# An antibody interface on glutaredoxin 1

The starting design was an antibody Fv that lay across two helical stretches of glutaredoxin 1 from *Faunimonas pinastri*. All structures and effects described here were computed, and none was measured in the laboratory.

Target sequence: MANFRVYGFETCPFCKRALNMLLLDGATIDYVKLPTLEERTAWMDERGFVDGDRTFPKVYLVDKEQEVLIGGSDALELYLHTQRAIDEQIAA

Starting design: VH: EVQLQQFGAELVKPGASVKISCKASGYSFTSFPMDWVKQSHGKSLEWIGDIAPLNDRTVYNQKFKGKATLTVDKSSSTAYMELRSLTSEDTAIYYCARSYGMIFLHWGQGTSVTVSS VL: DIVMTQSPSSLSVSAGEKVTMSCKSSQSLPDLFDGLFFYAWYQQKPGQPPKLLISGFEDQLSGVPDRFTGSGSGTDFTLTISSVQAEDLAVYYCQNYYRYRYTFGAGTKLELK

Modelled complex:
């Protein structure tokens, strides 16, 4: 059972896309909403995102207490493909 | 503007192989999987499989394992599908398509493969 | 694999009529964010590749006329054309996805009288 954490906000189209891809993949999701610009800005500053990387969603793979950044919705799609390909290679 | 360029038609004999191409432009080729879809008799669509150009990993529909082999050339942003041991059942139009959120947003024009003696 | 059963196989209607076609999945699919369900509809005109028309989680696609609407829940999904025009002559395919498997319906051919 994979665990993912998605940081985003309700009006974010790419956040919706990331959530839906994870739901279609049967993943367990922790959706952390940052509804105001002030909250999003503070969150980005705390995590050190700069310039072009100050976008949402931010999708993390969660392992116990650790978060590993996957990226935005495009990076997530490629990650899920790669994991599926690996899983099917092992099962063969 | 995303474009997936496929070429024309292939007439091949039973038992032979064919390799068809799909040249991508207008997006980062390594950022998205490339999918292949078969359309027999102009009616049904069947997903064949896909390939992630970044790492060459593939996922195949079980029906097409052993029939189709997917590869890419990152330097030319071109995806390839090889079909082997051709029979009349392989006569179809073959599309490349780019995945985007589990749907196929962009499609090539298709390559018609006809298997006849 | 999920089987997508599409009905009817063909429709013959006059321009200006409202049409509805349906697609049924063999398994109930996971709910999406905000209670939506995954579906996708493709339009294929003669001699052309399929074109994505409507998706259950992509609200509006560029170049799609407003007369096309999709809906669905559980296993039942529909495509509605509110007022059919001559340019809508095509075969329409539904598509589903689950656990990295893509499946298509057999198509509904729309013909004009």
């Amino acid at each position: 059972m994979a665990n993912f954490r998605v940081y985003g906000f309700e009006t974010c189209p790419f956040c919706k896309r990331a959530l839906n891809m994870l739901l279609l993949d049967g993943a367990t999701i922790d959706y952390v909403k940052l509804p105001t610009l002030e909250e999003r800005t503070a969150w980005m500053d705390e995590r050190g995102f700069v310039d072009g990387d100050r976008t949402f969603p931010k999708v993390y793979l969660v392992d116990k207490e650790q978060e590993v950044l996957i990226g935005g919705s495009d990076a997530l799609e490629l990650y899920l493909h790669t994991q599926r390909a690996i899983d099917e290679q092992i099962a063969a | 503007e995303v474009q997936l360029q496929q070429f024309g038609a292939e007439l091949v004999k039973p038992g032979a192989s064919v390799k068809i191409s799909c040249k991508a432009s207008g997006y980062s080729f390594t950022s998205f999987p490339m999918d292949w879809v078969k359309q027999s008799h102009g009616k049904s669509l069947e997903w064949i499989g896909d390939i992630a150009p970044l790492n060459d990993r593939t996922v195949y529909n079980q029906k097409f394992k052993g029939k189709a082999t997917l590869t890419v050339d990152k330097s030319s942003s071109t995806a390839y599908m090889e079909l082997r041991s051709l029979t009349s059942e392989d006569t179809a139009i073959y599309y490349c398509a780019r995945s985007y959120g589990m749907i196929f947003l962009h499609w090539g024009q298709g390559t018609s493969v006809t298997v006849s003696s | 694999d999920i089987v997508m059963t599409q009905s009817p196989s063909s429709l013959s209607v006059s321009a200006g009529e409202k049409v509805t076609m349906s697609c049924k999945s063999s398994q109930s699919l996971p709910d999406l964010f905000d209670g939506l369900f995954f579906y996708a509809w493709y339009q294929q005109k003669p001699g052309q590749p399929p074109k994505l028309l409507i998706s259950g989680f992509e609200d509006q696609l560029s170049g799609v006329p407003d007369r096309f609407t999709g809906s669905g829940s559980g296993t039942d999904f529909t495509l509605t054309i509110s007022s059919v025009q001559a340019e809508d002559l095509a075969v329409y395919y539904c598509q589903n996805y689950y656990r990295y498997r893509y499946t298509f319906g057999a198509g509904t051919k729309l013909e004009l009288k």

Numbering is sequential along each chain. Antibody residues are marked heavy or light, and all others belong to the target.

The light chain covered much of the stretch from K16 to L24. Light L32, F38 and Y97 gathered around target L24, light F33 reached target L19 and Y31, and light D59 paired with target K16. The heavy chain followed the stretch from D74 onward, hydrogen bonding to E77, H81 and T82, and its CDR-H3 spanned both stretches. Each round was compared with the reference, the best design up to that point.

## The H81 helix and the light-chain loops

Round 1 introduced heavy R57->L + heavy I103->E + light F37->N + light Y100->F, and predicted binding was stronger. Heavy L57 rested against T82 and A85, giving up the arginine's contact with I86 and hydrogen bond to Q89. Light F100 kept H81 and R84 and added E77 and L80, suggesting that the ring fitted the helix better without a hydroxyl. The other two positions made no lasting contact, while light D34 gained a salt bridge to K16. No mutation could be credited alone, and all four entered the reference.

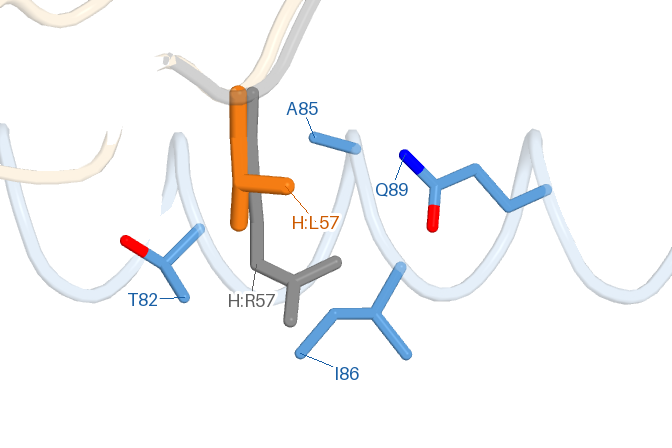
Heavy R57->L beside T82, A85, I86 and Q89, with the old side chain in gray, the new one in orange and target residues in blue. These views use one predicted model apiece and draw its polar contacts as dashes; the description keeps to bonds found in a majority of the models.

In round 2, light F33->W left the prediction essentially unchanged and was not kept. The larger ring retained L19 and Y31 and extended to L23 and I29, with the backbone hydrogen bond to N20 intact. Light R99, however, lost contact with D25.

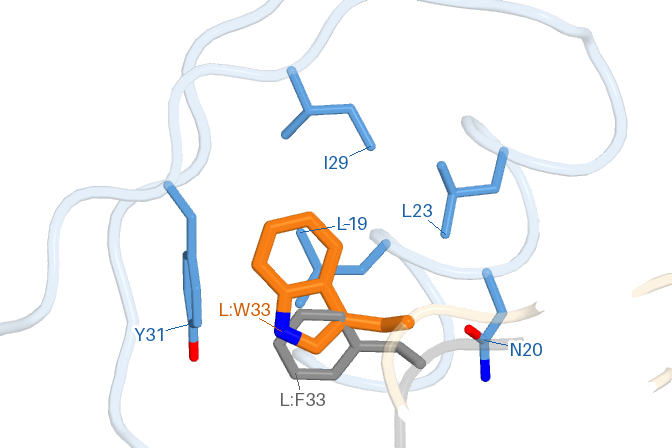
Light F33->W among target L19, N20, L23, I29 and Y31.

Round 3, heavy L57->I + light F38->V + light R101->H, came out behind in the prediction. The isoleucine shifted from A85 toward H81, and the valine still met L24. The histidine traded a salt bridge with E88 for hydrogen bonds to R84 and E88. Losing that charge pair may have cost more than relieving the repulsion from R84 returned.

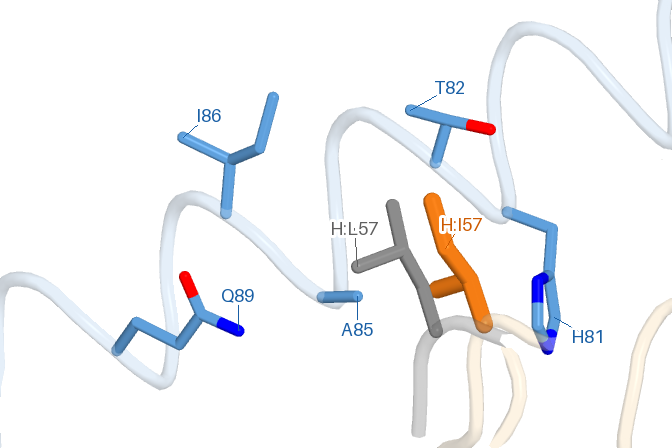
Heavy L57->I near target H81, T82 and A85.

Light D34->Y, in round 4, had a neutral predicted effect and was not retained. The salt bridge to K16 gave way to ring contacts with E10, K16 and Y31, apparently an even exchange.

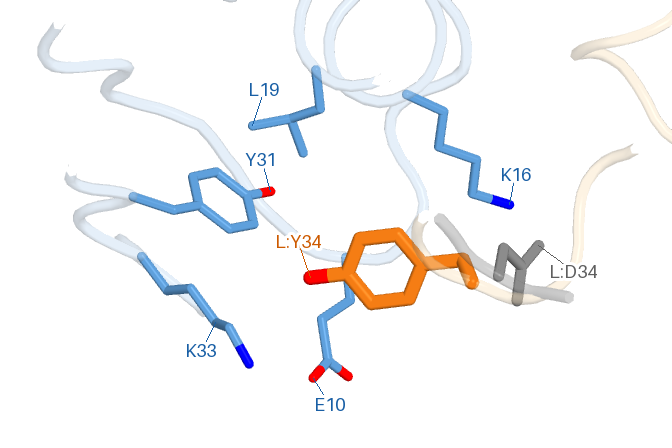
Light D34->Y with target E10, K16 and Y31.

Round 5 combined heavy L57->T + light P30->F + light F33->N and was strongly disfavored by the calculation. The antibody could not be placed reliably, so its new contacts were unknown. Removing the ring from L19 and Y31, or replacing the proline beside L24 with a bulky residue, may have unsettled CDR-L1.

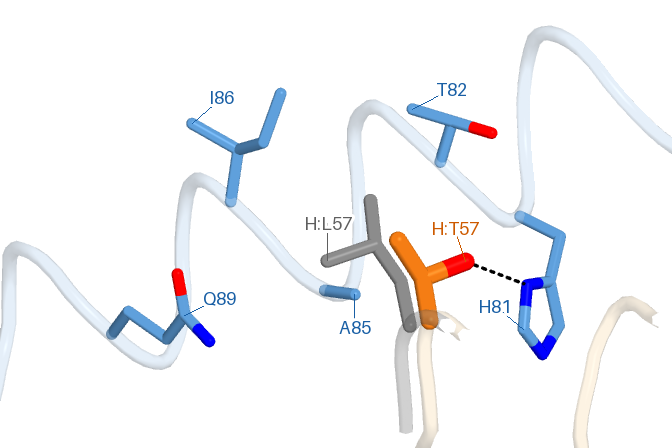
Heavy L57->T alongside target H81, T82 and A85.

## CDR-H3 and the surfaces on either side

For round 6, heavy S99->A + heavy Y100->M + heavy G101->Y + light R99->T, the predicted effect was negative. The new tyrosine reached R17 and M21 and hydrogen bonded to S73 and D74. However, the alanine lost the serine's hydrogen bond to E77, the methionine did not preserve the contact with R17, and light T99 exchanged D25 and R84 for a backbone bond to L24. These losses may have masked a useful mutation.

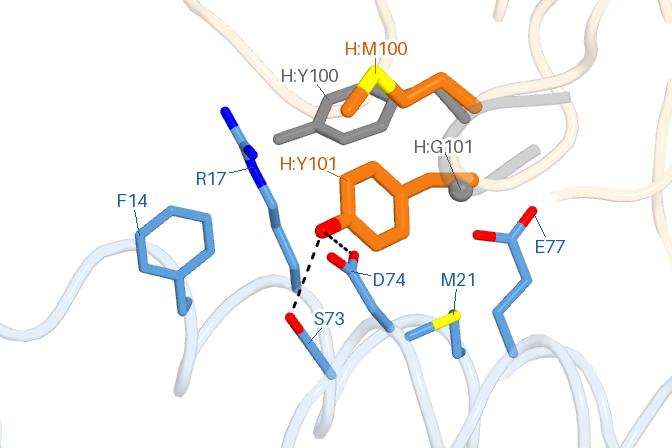
Heavy G101->Y + heavy Y100->M amid target R17, M21, S73, D74 and E77.

Round 7 made heavy L57->D + light L32->H + light F33->Q + light F100->Y, and predicted binding was weaker. The aspartate kept only A85, the histidine moved from N20 and L24 to L19 and L23, and the glutamine held none of the former ring's contacts. Restoring light Y100 removed the contacts with E77 and L80, mirroring round 1. Together, these more polar side chains seemed poorly suited to sites that nonpolar ones had covered.

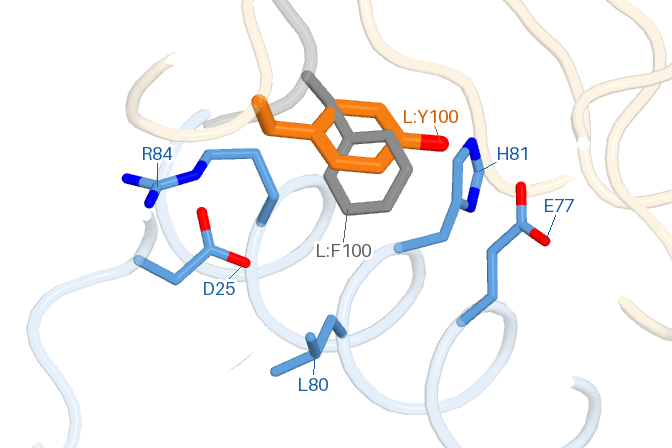
Light F100->Y with target D25, E77, L80, H81 and R84.

With light P30->S + light L32->D + light F38->Y + light R99->N, the round 8 variant was much less likely to bind, by the model. No dependable binding geometry emerged. The replaced proline, leucine and phenylalanine had all touched L24, so surrounding that nonpolar side chain with polar groups was a plausible cause.

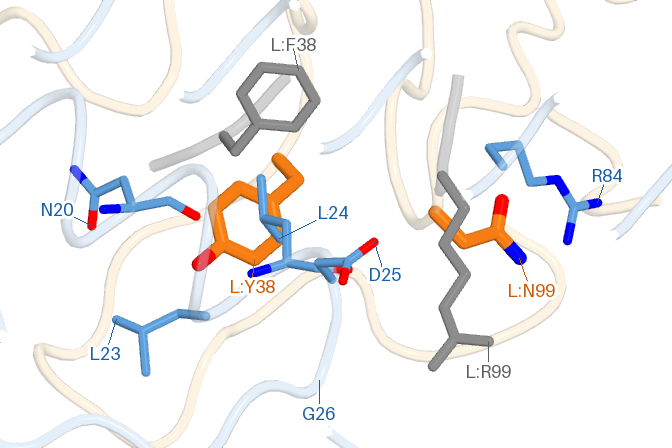
Light R99->N + light F38->Y near target L24, D25 and R84, with the variant superimposed on the reference pose.

Round 9, heavy P33->L + heavy G101->H + light F57->D, came out ahead in the prediction. Heavy L33 kept the proline's partners, E77, L78 and H81. Where glycine had offered only a backbone bond to E77, heavy H101 also lay against F14, R17 and M21 and hydrogen bonded to S73 and D74, linking the two helices. Light D57 left N20 for a salt bridge with R17, which heavy E103 now paired with too. Filling this space and complementing the arginine's charge probably outweighed the lost bonds from heavy S99 to E77 and from light D34 to K16. The three mutations were carried forward together.

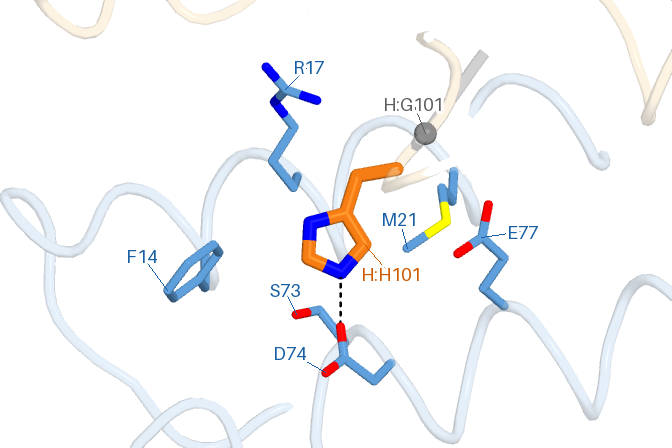
Heavy G101->H among target F14, R17, M21, S73, D74 and E77.

## Contacts around L19, L24 and H81

In round 10, heavy F32->Y + heavy L33->I + light F38->L finished level with the reference in the prediction and was set aside. The tyrosine added a hydrogen bond to D74, the isoleucine kept the same neighbors, and light L38 regained contact with L24. These conservative exchanges appeared to be merely tolerated.

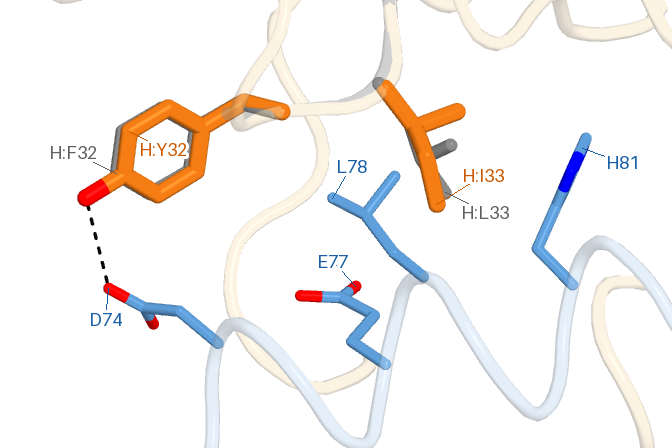
Heavy L33->I + heavy F32->Y beside target D74, E77, L78 and H81.

Round 11 brought heavy D50->P + light F33->L + light Y97->V, with a large negative predicted effect. The antibody adopted a different pose. The proline met L78 but could not reproduce the aspartate's hydrogen bond to H81, the leucine touched N20 instead of L19 and Y31, and the valine lost L24. Disturbing several separate anchors at once may have caused the shift.

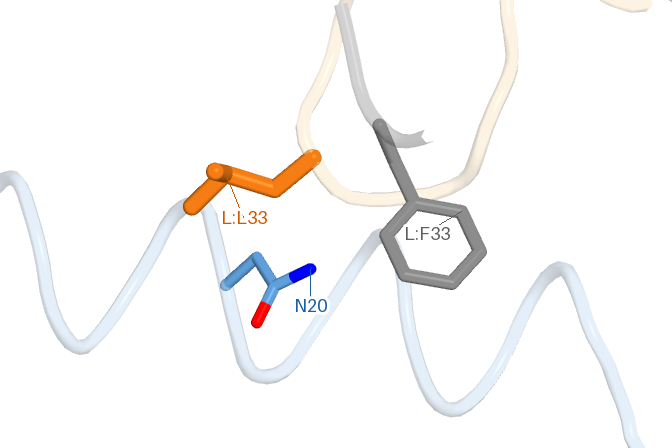
Light F33->L near target N20, with the reference antibody superimposed on the variant's pose.

Heavy M102->Q + light F33->W + light F100->Q, in round 12, was disfavored by the calculation. Heavy Q102 lost the methionine's hold on N20 and M21, and light Q100 kept R84 but not E77, L80 or H81. The tryptophan again covered L19, L23 and Y31. Since it had been neutral alone on an earlier reference, the glutamines were the likelier cause.

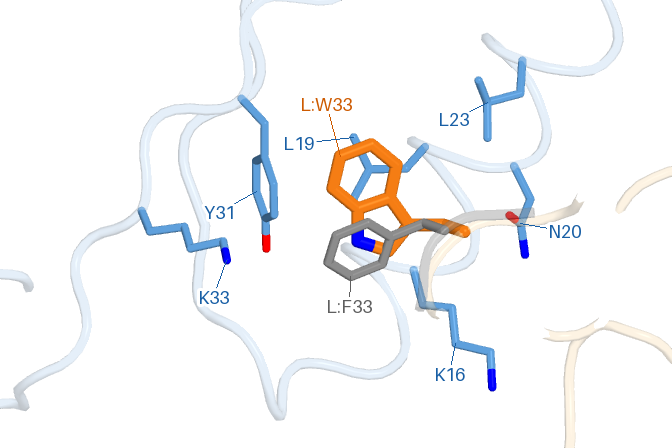
Light F33->W with target L19, N20, L23 and Y31.

Round 13 tested light Y97->A, and predicted binding hardly changed, so the reference stood. The alanine only grazed L24, which the tyrosine had rested on. Heavy E103 lost its salt bridge to R17, while heavy K65 gained one to E88. The ring thus seemed dispensable, pointing toward the other two mutations as the trouble in round 11.

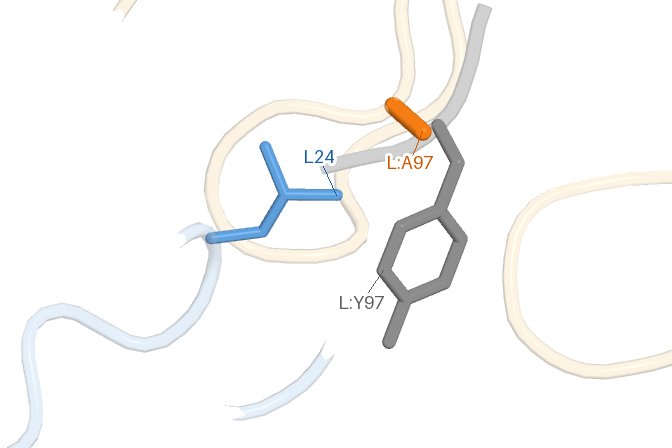
Light Y97->A next to target L24.

## The edges near D25 and D74

The calculation was indifferent to round 14, heavy S99->R + light R99->S + light Y102->L, which was not adopted. Light S99 hydrogen bonded to D25 and R84, where the arginine had been attracted by the first and repelled by the second, so the changes may have cancelled. The other two positions had little or no target contact before or after.

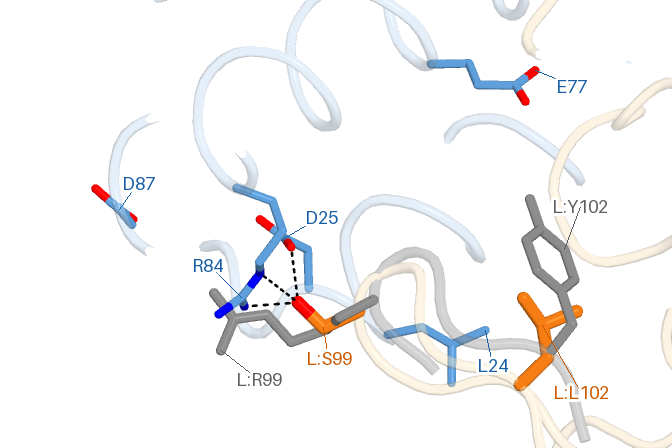
Light R99->S + light Y102->L near target D25, E77 and R84.

In round 15, heavy M102->G + light P30->S + light R99->N gave weaker predicted binding. Glycine left no side chain to meet N20 and M21, the serine lost the proline's contact with L24, and the asparagine gave up the salt bridge to D25. As in round 12, removal of heavy M102 accompanied a setback, although neither round isolated it.

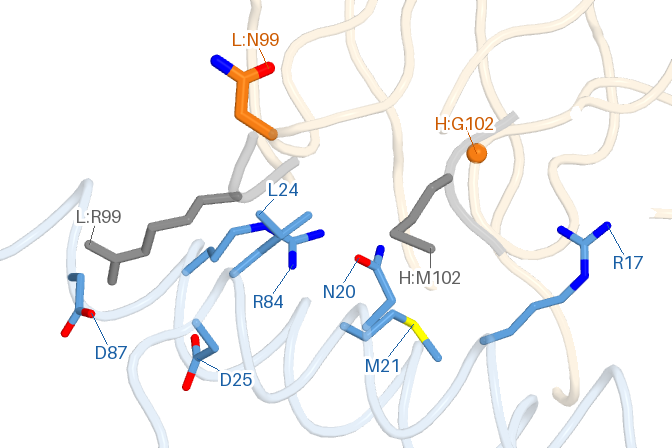
Heavy M102->G + light R99->N with target N20, M21, L24 and D25.

Round 16, heavy T30->G + light Y98->K + light R99->E, made no clear difference to the prediction, and the reference was retained. The first two positions remained at the fringes of L78 and L24, respectively. The glutamate lost both the pairing with D25 and the repulsion from R84, again suggesting that light R99 contributed little on balance.

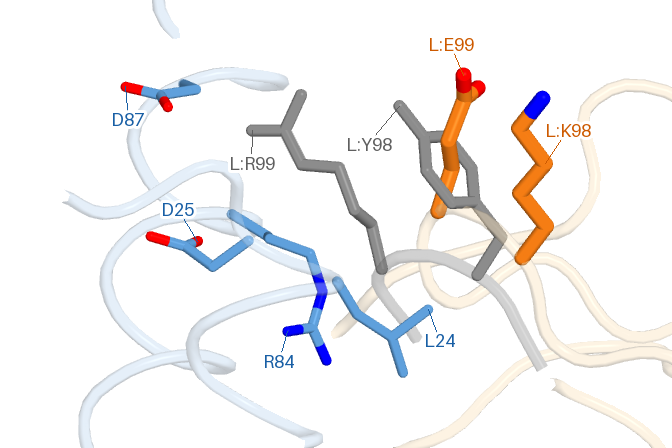
Light R99->E + light Y98->K beside target L24, D25, R84 and D87.

Heavy F32->H, in round 17, was favored by the calculation and became the reference. The phenylalanine had lain against D74, whereas the histidine only brushed D74 and L78. Nearby, heavy S99 regained its hydrogen bond to E77 and heavy Y100 moved from F14 back to R17. Light D57 gained a backbone bond to K16, though heavy H101 lost its bond to S73. A smaller, more polar ring may have let CDR-H3 settle, but the histidine's own contacts did not explain the gain.

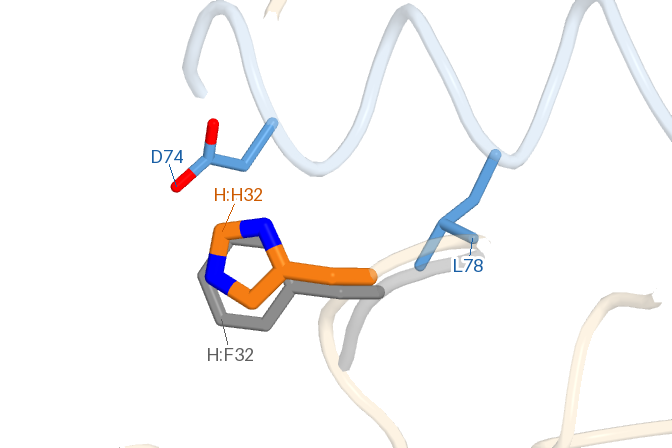
Heavy F32->H near target D74 and L78.

## The interface as a whole

The best design came from round 17, with predicted binding far stronger than at the start. It carried heavy F32->H + P33->L + R57->L + G101->H + I103->E and light F37->N + F57->D + Y100->F.

Final design: VH: EVQLQQFGAELVKPGASVKISCKASGYSFTSHLMDWVKQSHGKSLEWIGDIAPLNDLTVYNQKFKGKATLTVDKSSSTAYMELRSLTSEDTAIYYCARSYHMEFLHWGQGTSVTVSS VL: DIVMTQSPSSLSVSAGEKVTMSCKSSQSLPDLFDGLNFYAWYQQKPGQPPKLLISGDEDQLSGVPDRFTGSGSGTDFTLTISSVQAEDLAVYYCQNYYRFRYTFGAGTKLELK

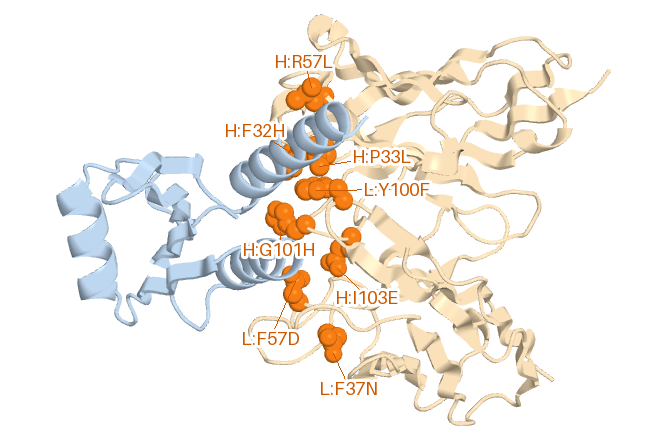
The final complex, with the target in pale blue, the antibody in pale orange and side chains that differ from the start as orange spheres.

The predictions favored nonpolar cover on both helices. This meant an aromatic ring at light 33 against L19 and Y31, light P30 and L32 around target L24, and heavy M102 beside N20 and M21. On the other helix, it meant phenylalanine at light 100 against L80 and H81, and leucine at heavy 57 near T82 and A85.

Among polar residues, the favored combination placed histidine at heavy 101 between the helices and acidic side chains at light 57, light 58, light 59 and heavy 103 facing K16 and R17. It also preserved hydrogen bonds from heavy D50 to H81 and from heavy S99 to E77. Only histidine at heavy 32 improved the prediction on its own, so most of these preferences were inferred from contacts and grouped mutations.

Light 34, 97 and 99 tolerated some quite different side chains. The changes to avoid, by the model, were those found in the disfavored combinations: removing the ring at light 33, making light 30, 32 or 100 polar, replacing heavy M102 with glutamine or glycine, and putting proline at heavy 50.